The target is a cupin domain-containing protein from Haloprofundus.

Target sequence: MYSRINLADVDAHEADVADAHVKPVGYHLRPAQMRPNVWTFERGESTPSHYQEQQEELYAVLDGRFEFRIEDETLELVPDDYVVVEPQARRRLTAVESGTVLVVGAPNVKDDGVVLDEE

Starting binder sequence: GIERDGPYLVDAMYFDTPMAKMVLVEVIDENGESLLFGSIPVNEETLNENKEVSADIEFEDSDGETKTLSITARILDGPDEAEILSQEITN

Predicted starting complex, target first:
């Protein structure tokens, strides 16, 4: 069977630590193996620097323009860019222009992100 | 989890990311319309030693009347599981 939602019908929620908002697509879709979410950023907003203990994550830029720091490399991402980040890789995503990113993690585990101090 | 309070269904789910931890809360009326999709922050200030969070959340029903959801939820071991321990919707 299946579940479906249109992003326009998903309310955004304010993040506690970051400057971004999240649309908890996973709440509506209830996937067993994945943790899909959509993040909206205003220009200059950023995730913390972090890594995941178990989850591999797919990042897909839906709109805007981003800088994606992964370990010692920095990528510029535009709409239709896709990046897979392995667990343990330190990463930080920053909106250069306001935009939207889909993030899908697997396996479906909670409390998997480890936030790092920034210098 | 989901619970009924009169004509309402109340659903709660644990949600976490590196940027936010919360219990997502939804109130659905008897016609299946979502009247509230809110959240209760989860952090050192809000979470008690029994893994419970509480909040009072205002919303409007389908007639435009302001209601308040008072809810306590416990975060369970499953990746998205939260149990509603108590809920009450009042005027």
């Amino acid at each position: 069977m299946y579940s479906r939602i249109n992003l326009a019908d998903v309310d955004a929620h304010e993040a506690d630590v970051a400057d971004a908002h999240v649309k908890p697509v996973g709440y509506h879709l209830r996937p067993a193996q994945m943790r899909p979410n959509v993040w909206t950023f205003e220009r200059g907003e950023s995730t913390p620097s972090h890594y995941q203990e178990q989850q591999e994550e797919l990042y897909a830029v839906l709109d805007g323009r981003f800088e994606f720091r992964i370990e010692d490399e920095t990528l510029e991402l535009v709409p239709d860019d896709y990046v897979v980040v392995e667990p343990q890789a330190r990463r930080r995503l920053t909106a250069v222009e306001s935009g939207t990113v889909l993030v899908v993690g697997a396996p479906n585990v909670k409390d998997d992100g480890v936030v790092l101090d920034e210098e | 989890g989901i619970e009924r309070d009169g004509p309402y269904l109340v659903d709660a789910m644990y949600f976490d990311t590196p940027m936010a931890k919360m219990v997502l809360v939804e109130v659905i009326d008897e016609n299946g319309e979502s009247l509230l999709f809110g959240s209760i922050p989860v952090n050192e200030e809000t979470l008690n030693e029994n893994k419970e969070v509480s909040a009072d959340i205002e919303f409007e029903d389908s007639d435009g009347e302001t209601k308040t959801l008072s809810i306590t939820a416990r975060i369970l071991d499953g990746p998205d599981e939260a149990e509603i321990l108590s809920q009450e919707i009042t005027n």

Every structure described here, and every gain, loss or lack of change, was computed rather than measured.

## Mutant 1

With p.Phe37His/p.Ser39Tyr, the calculation showed no appreciable change, and the starting binder remained the working design. On the binder's fourth strand, Phe37 had rested against target His13, Pro24, Tyr27 and His28, whereas histidine only grazed target Asp11 and His28. Nearby, Tyr39 reached target His13 more fully than serine had, which may have made up the difference.

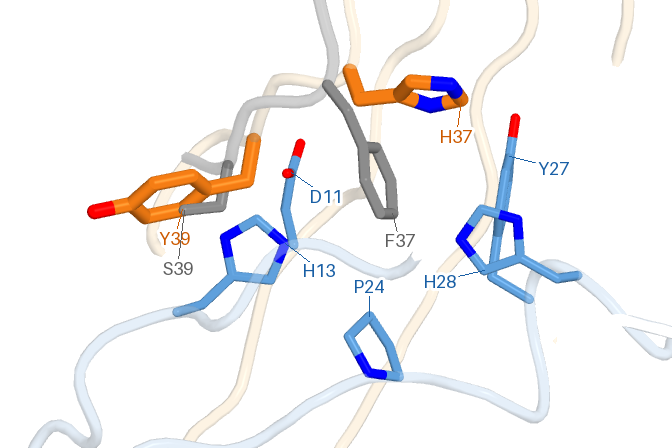
The p.Phe37His/p.Ser39Tyr site near target His13, Pro24, Tyr27 and His28, with old side chains gray, new ones orange and target residues blue. Throughout, dashed lines are the polar contacts of just the one model drawn; the description keeps to bonds found in a majority of the models.

## Mutant 2

The pair p.Met19Ala/p.Phe37Ser gave a predicted loss and was dropped. Binder loop residue Met19 had lain against target Ala18, Trp39, Thr47 and Pro48, with backbone hydrogen bonds to target Asp16 and Val17. Alanine only touched Val17. Ser37 traded the phenyl ring's contacts for one with target Asp11. Both changes removed hydrophobic surface, so either could have been responsible.

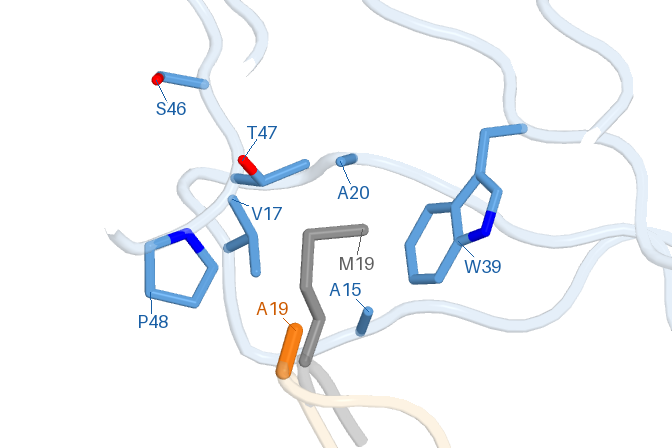
The p.Met19Ala change beside target Val17, Trp39, Thr47 and Pro48.

## Mutant 3

The p.Pro18Leu/p.Leu24Phe mutant scored level with the working design and was not kept. In the binder loop, Leu18 retained proline's contact with target His50 and extended to Pro48, Gly113 and Val115. On the third strand, Phe24 met the same target residues as leucine: His13, Pro24 and Tyr27. The added bulk seemed to be accommodated without net benefit.

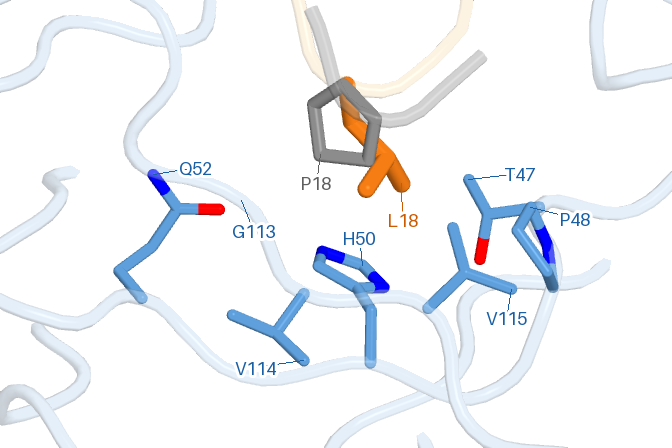
The p.Pro18Leu change near target Pro48, His50, Gly113 and Val115.

## Mutant 4

The predicted effect of p.Ala20Ser/p.Asp80Asn was neutral, so the working design stood. Binder Ser20, on the third strand, stayed against target Ala15 and also reached target Asp16. Binder loop residue Asp80 had formed a salt bridge with target Arg35 and a hydrogen bond with Asn108, while uncharged asparagine merely brushed them. Those bonds were either worth little or compensated for.

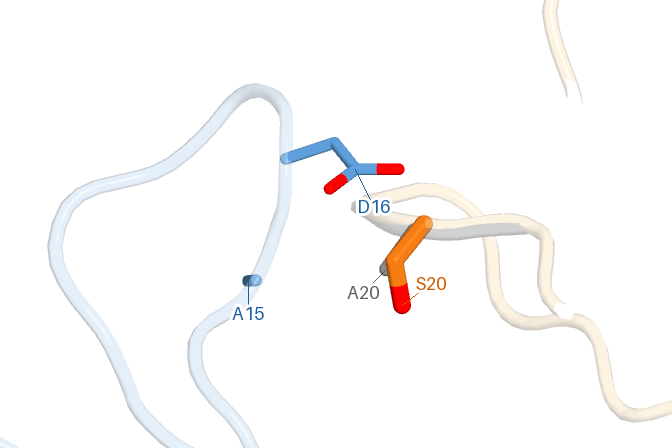
The p.Ala20Ser change next to target Ala15 and Asp16.

## Mutant 5

Neither a gain nor a loss was predicted for p.Met22Ile/p.Asp80Ser, and it was set aside. On the binder's third strand, branched Ile22 made less contact with target His13 than methionine had. Ser80 gave up the bonds to target Arg35 and Asn108, again suggesting that the binder could manage without this acid.

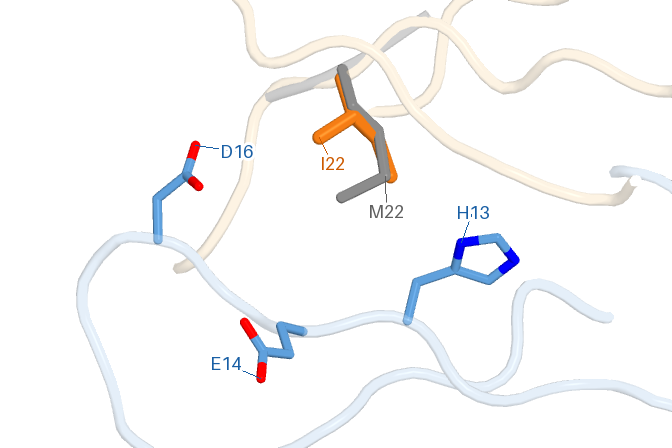
The p.Met22Ile change near target His13, Glu14 and Asp16.

## Mutant 6

The single change p.Met13Arg produced a predicted gain and entered the working design. Like methionine, arginine on the binder's second strand lay along target Tyr27 and Arg30, but it also brought a positive charge close to Arg30. The contacts did not explain the gain, although arginine can interact favorably with aromatic rings such as tyrosine's.

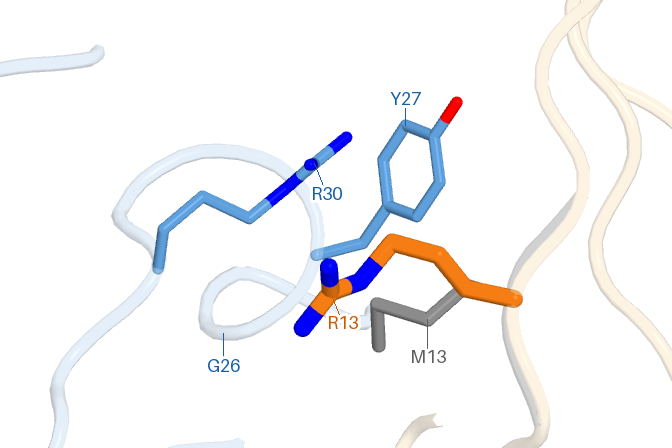
The p.Met13Arg change beside target Tyr27 and Arg30.

## Mutant 7

The calculation favored p.Met22Trp/p.Ser62Ala, and both changes were carried forward. Binder Trp22 kept methionine's contact with target His13 and added target Val22, plausibly because the broad indole covered more nonpolar surface. Binder loop position 62 had no persistent target contact in either form. Elsewhere, the backbones of binder Gly78 and Pro79 gained hydrogen bonds to target Lys110 and Arg35, respectively. Tryptophan was the likelier contributor, but it was not tested alone.

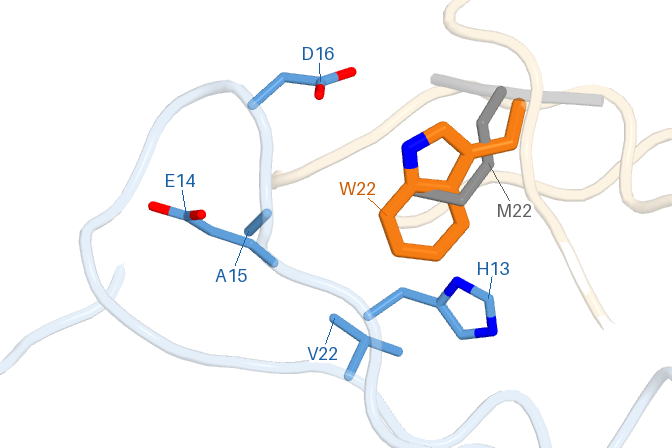
The p.Met22Trp change near target His13, Asp16 and Val22.

## Mutant 8

For p.Phe15Lys/p.Pro79Trp, the predicted loss was large, and the pair was rejected. Phe15, on the binder's second strand, had sat against target Val22, Pro24 and Asn37. Lysine hydrogen-bonded to Asn37 but abandoned the nonpolar contacts and put its charge near target Arg35, a probable repulsion. Binder Trp79 remained against target Asn108 and bonded to its backbone, but lost proline's backbone bond to Arg35.

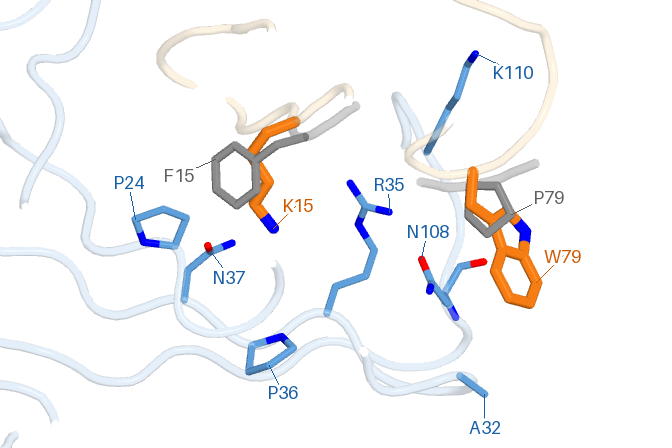
The p.Phe15Lys/p.Pro79Trp changes around target Pro24, Arg35, Asn37 and Asn108.

## Mutant 9

On its own, p.Phe15Leu scored below the working design and was not retained. Leucine kept the binder position hydrophobic, yet only skimmed target Val22, Pro24, Arg35 and Asn37. With no second change involved, this suggested that the site needed the size or flat shape of the phenyl ring as well as its nonpolar character.

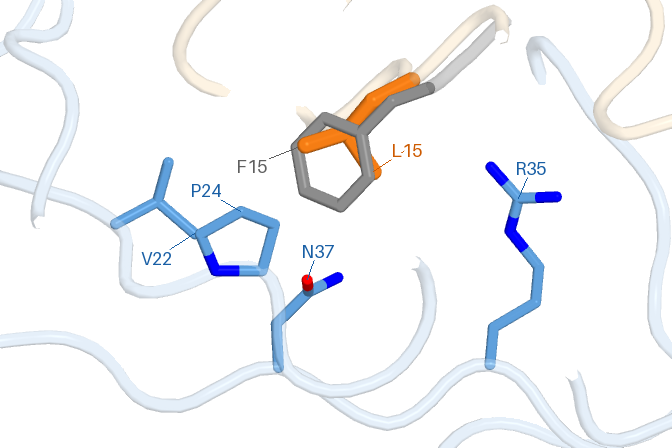
The p.Phe15Leu change facing target Val22, Pro24, Arg35 and Asn37.

## Mutant 10

The p.Tyr14Phe/p.Ile75Phe mutant was expected to be a weaker binder and was discarded. Tyr14, on the binder's second strand, had leaned on target Lys110 and Asp111 and hydrogen-bonded to the latter. Without the hydroxyl, only the Lys110 contact survived. Position 75, on the sixth strand, was marginally in contact with Lys110 before and after. The missing hydrogen bond was a plausible cause, though Phe75 could also have contributed.

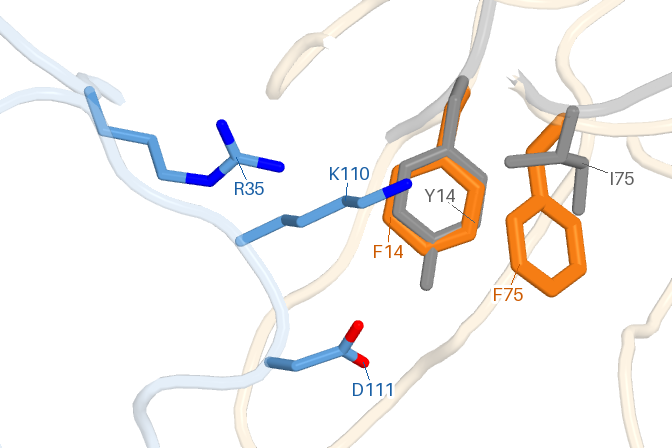
The p.Tyr14Phe/p.Ile75Phe changes near target Arg35, Lys110 and Asp111.

## Mutant 11

Combining p.Asp16Glu/p.Phe37Ala had a strongly negative predicted effect, leaving the working design as it was. On the binder's second strand, the longer Glu16 still touched target Lys110 and bonded to the Asp111 backbone, but lost aspartate's salt bridge with Arg35. Binder Tyr14 also lost its hold on Asp111. Ala37 was too short to replace the phenyl ring against target Pro24, Tyr27 and His28. The costs of the two changes could not be separated.

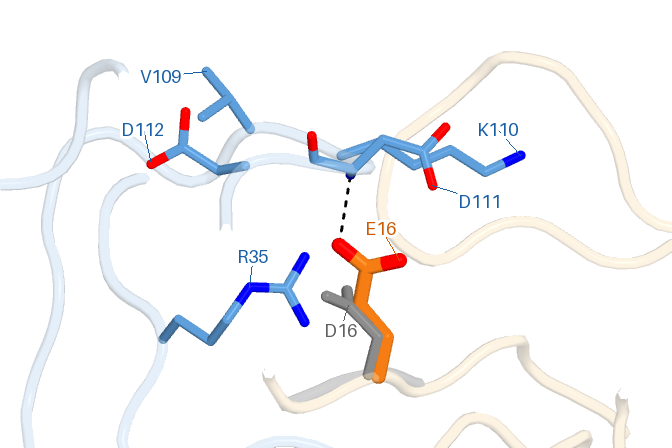
The p.Asp16Glu change among target Arg35, Lys110 and Asp111.

## Mutant 12

The calculation disfavored p.Tyr14Met/p.Ala20Thr, and neither change was kept. Binder Met14 made only a faint contact with target Lys110 and, like phenylalanine earlier, no bond to Asp111. Binder Thr20 still met target Ala15, but neighboring Met19 lost its backbone bond to target Val17. Both the absent tyrosine hydroxyl and the branching at position 20 may have mattered.

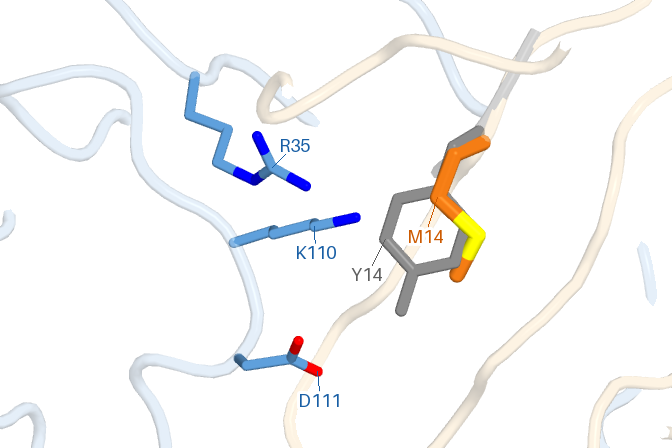
The p.Tyr14Met change near target Arg35, Lys110 and Asp111.

## Mutant 13

With p.Pro18Ala/p.Phe37Leu, the predicted effect was positive, and this became the working design. Binder Ala18 preserved the contact with target His50, while Leu37 kept only target Tyr27 from the phenyl ring's former partners. Binder Trp22 gained a hydrogen bond to target Asp16, and binder Asp11 lost one to Tyr27. Removing proline may have let the loop settle differently, but the contacts offered no clear explanation or way to divide the credit.

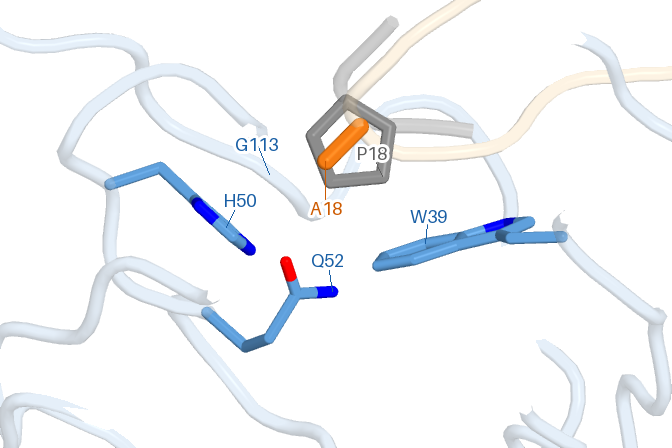
The p.Pro18Ala change near target Trp39, His50 and Gln52.

## Mutant 14

A predicted loss followed p.Arg13Tyr/p.Asp80Lys, so the pair was dropped. Binder Tyr13 lay against target Tyr27 and Arg30 much as arginine had. Lys80 lost aspartate's bonds to target Arg35 and Asn108, and binder Pro79 lost its backbone bond to Arg35. Since neutral residues had been tolerated at position 80, a positive charge near Arg35 may have been the trouble. Giving up the beneficial Arg13 was an equally reasonable explanation.

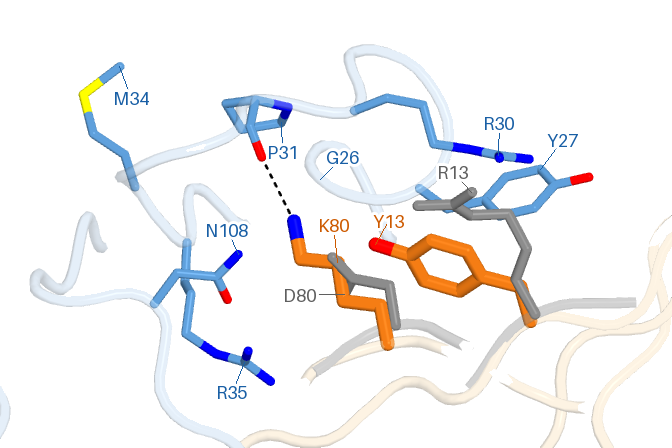
The p.Arg13Tyr/p.Asp80Lys changes near target Tyr27, Arg30, Arg35 and Asn108.

## Mutant 15

The p.Phe15Trp/p.Leu76Met mutant scored far below the working design and was rejected. Binder Trp15 reached target Gly26, Tyr27 and Arg35, kept Pro24 and hydrogen-bonded to Asn37, but left Val22. Binder Lys21 and Trp22 also lost their bonds to target Asp16. Loop position 76 retained its backbone bond to target Lys110, so the more likely cause was an oversized ring at position 15 shifting the binder.

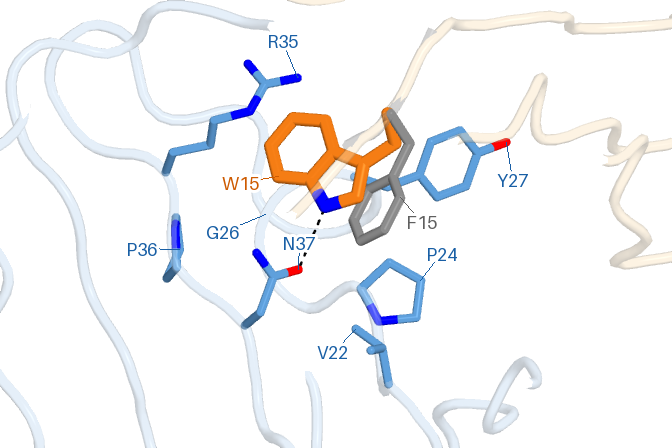
The p.Phe15Trp change among target Val22, Pro24, Tyr27, Arg35 and Asn37.

## Mutant 16

The calculation strongly disfavored p.Ala20Leu/p.Leu37Ile, and it was not adopted. Binder Leu20 pressed on target Ala15 and Val22, which alanine had only brushed, while binder Met19, Lys21 and Trp22 lost their hydrogen bonds to target Asp16. The larger side chain may have wedged that target loop away. Binder Ile37 also loosened the contact with target Tyr27 and could have shared the cost.

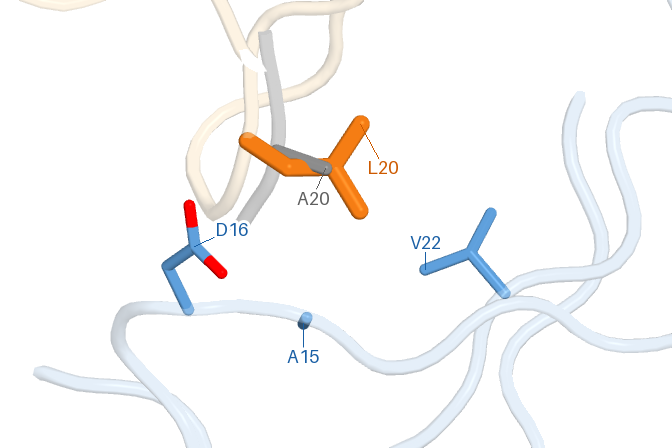
The p.Ala20Leu change beside target Ala15, Asp16 and Val22.

## The final design

The best design was mutant 13, which carried p.Met13Arg/p.Pro18Ala/p.Met22Trp/p.Phe37Leu/p.Ser62Ala. It was expected to be a much stronger binder than the starting design, and its interface was predicted with confidence.

Final binder sequence: GIERDGPYLVDARYFDTAMAKWVLVEVIDENGESLLLGSIPVNEETLNENKEVSADIEFEDADGETKTLSITARILDGPDEAEILSQEITN

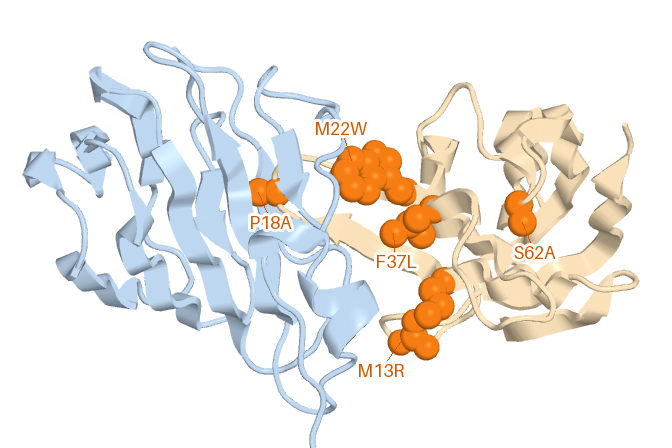
The final complex, with the target pale blue, the binder pale orange and side chains that differ from the start as orange spheres.

## What the target wants

The predictions favored an interface built on the binder's second and third strands and the loop between them. The clearest preferences came from single changes: phenylalanine over leucine at binder position 15, against target Val22 and Pro24, and arginine over methionine at 13, along target Tyr27 and Arg30.

Paired changes gave less certain support to binder Tyr14 bonding to target Asp111, the short acid Asp16 pairing with target Arg35, and Met19 reaching target Trp39 while its backbone bonded to target Asp16 and Val17. They also favored a broad tryptophan at binder position 22, against target His13 and Val22, a small residue at 20, and Ala18 together with Leu37.

Substitutions to avoid, each disfavored as part of a pair, included lysine at binder position 15 or 80 near target Arg35, tryptophan at 15, threonine or leucine at 20, and serine, alanine or isoleucine at 37. Extra contacts alone did not ensure a predicted gain, particularly when they came with the loss of hydrogen bonds to the target loop at Asp16 and Val17.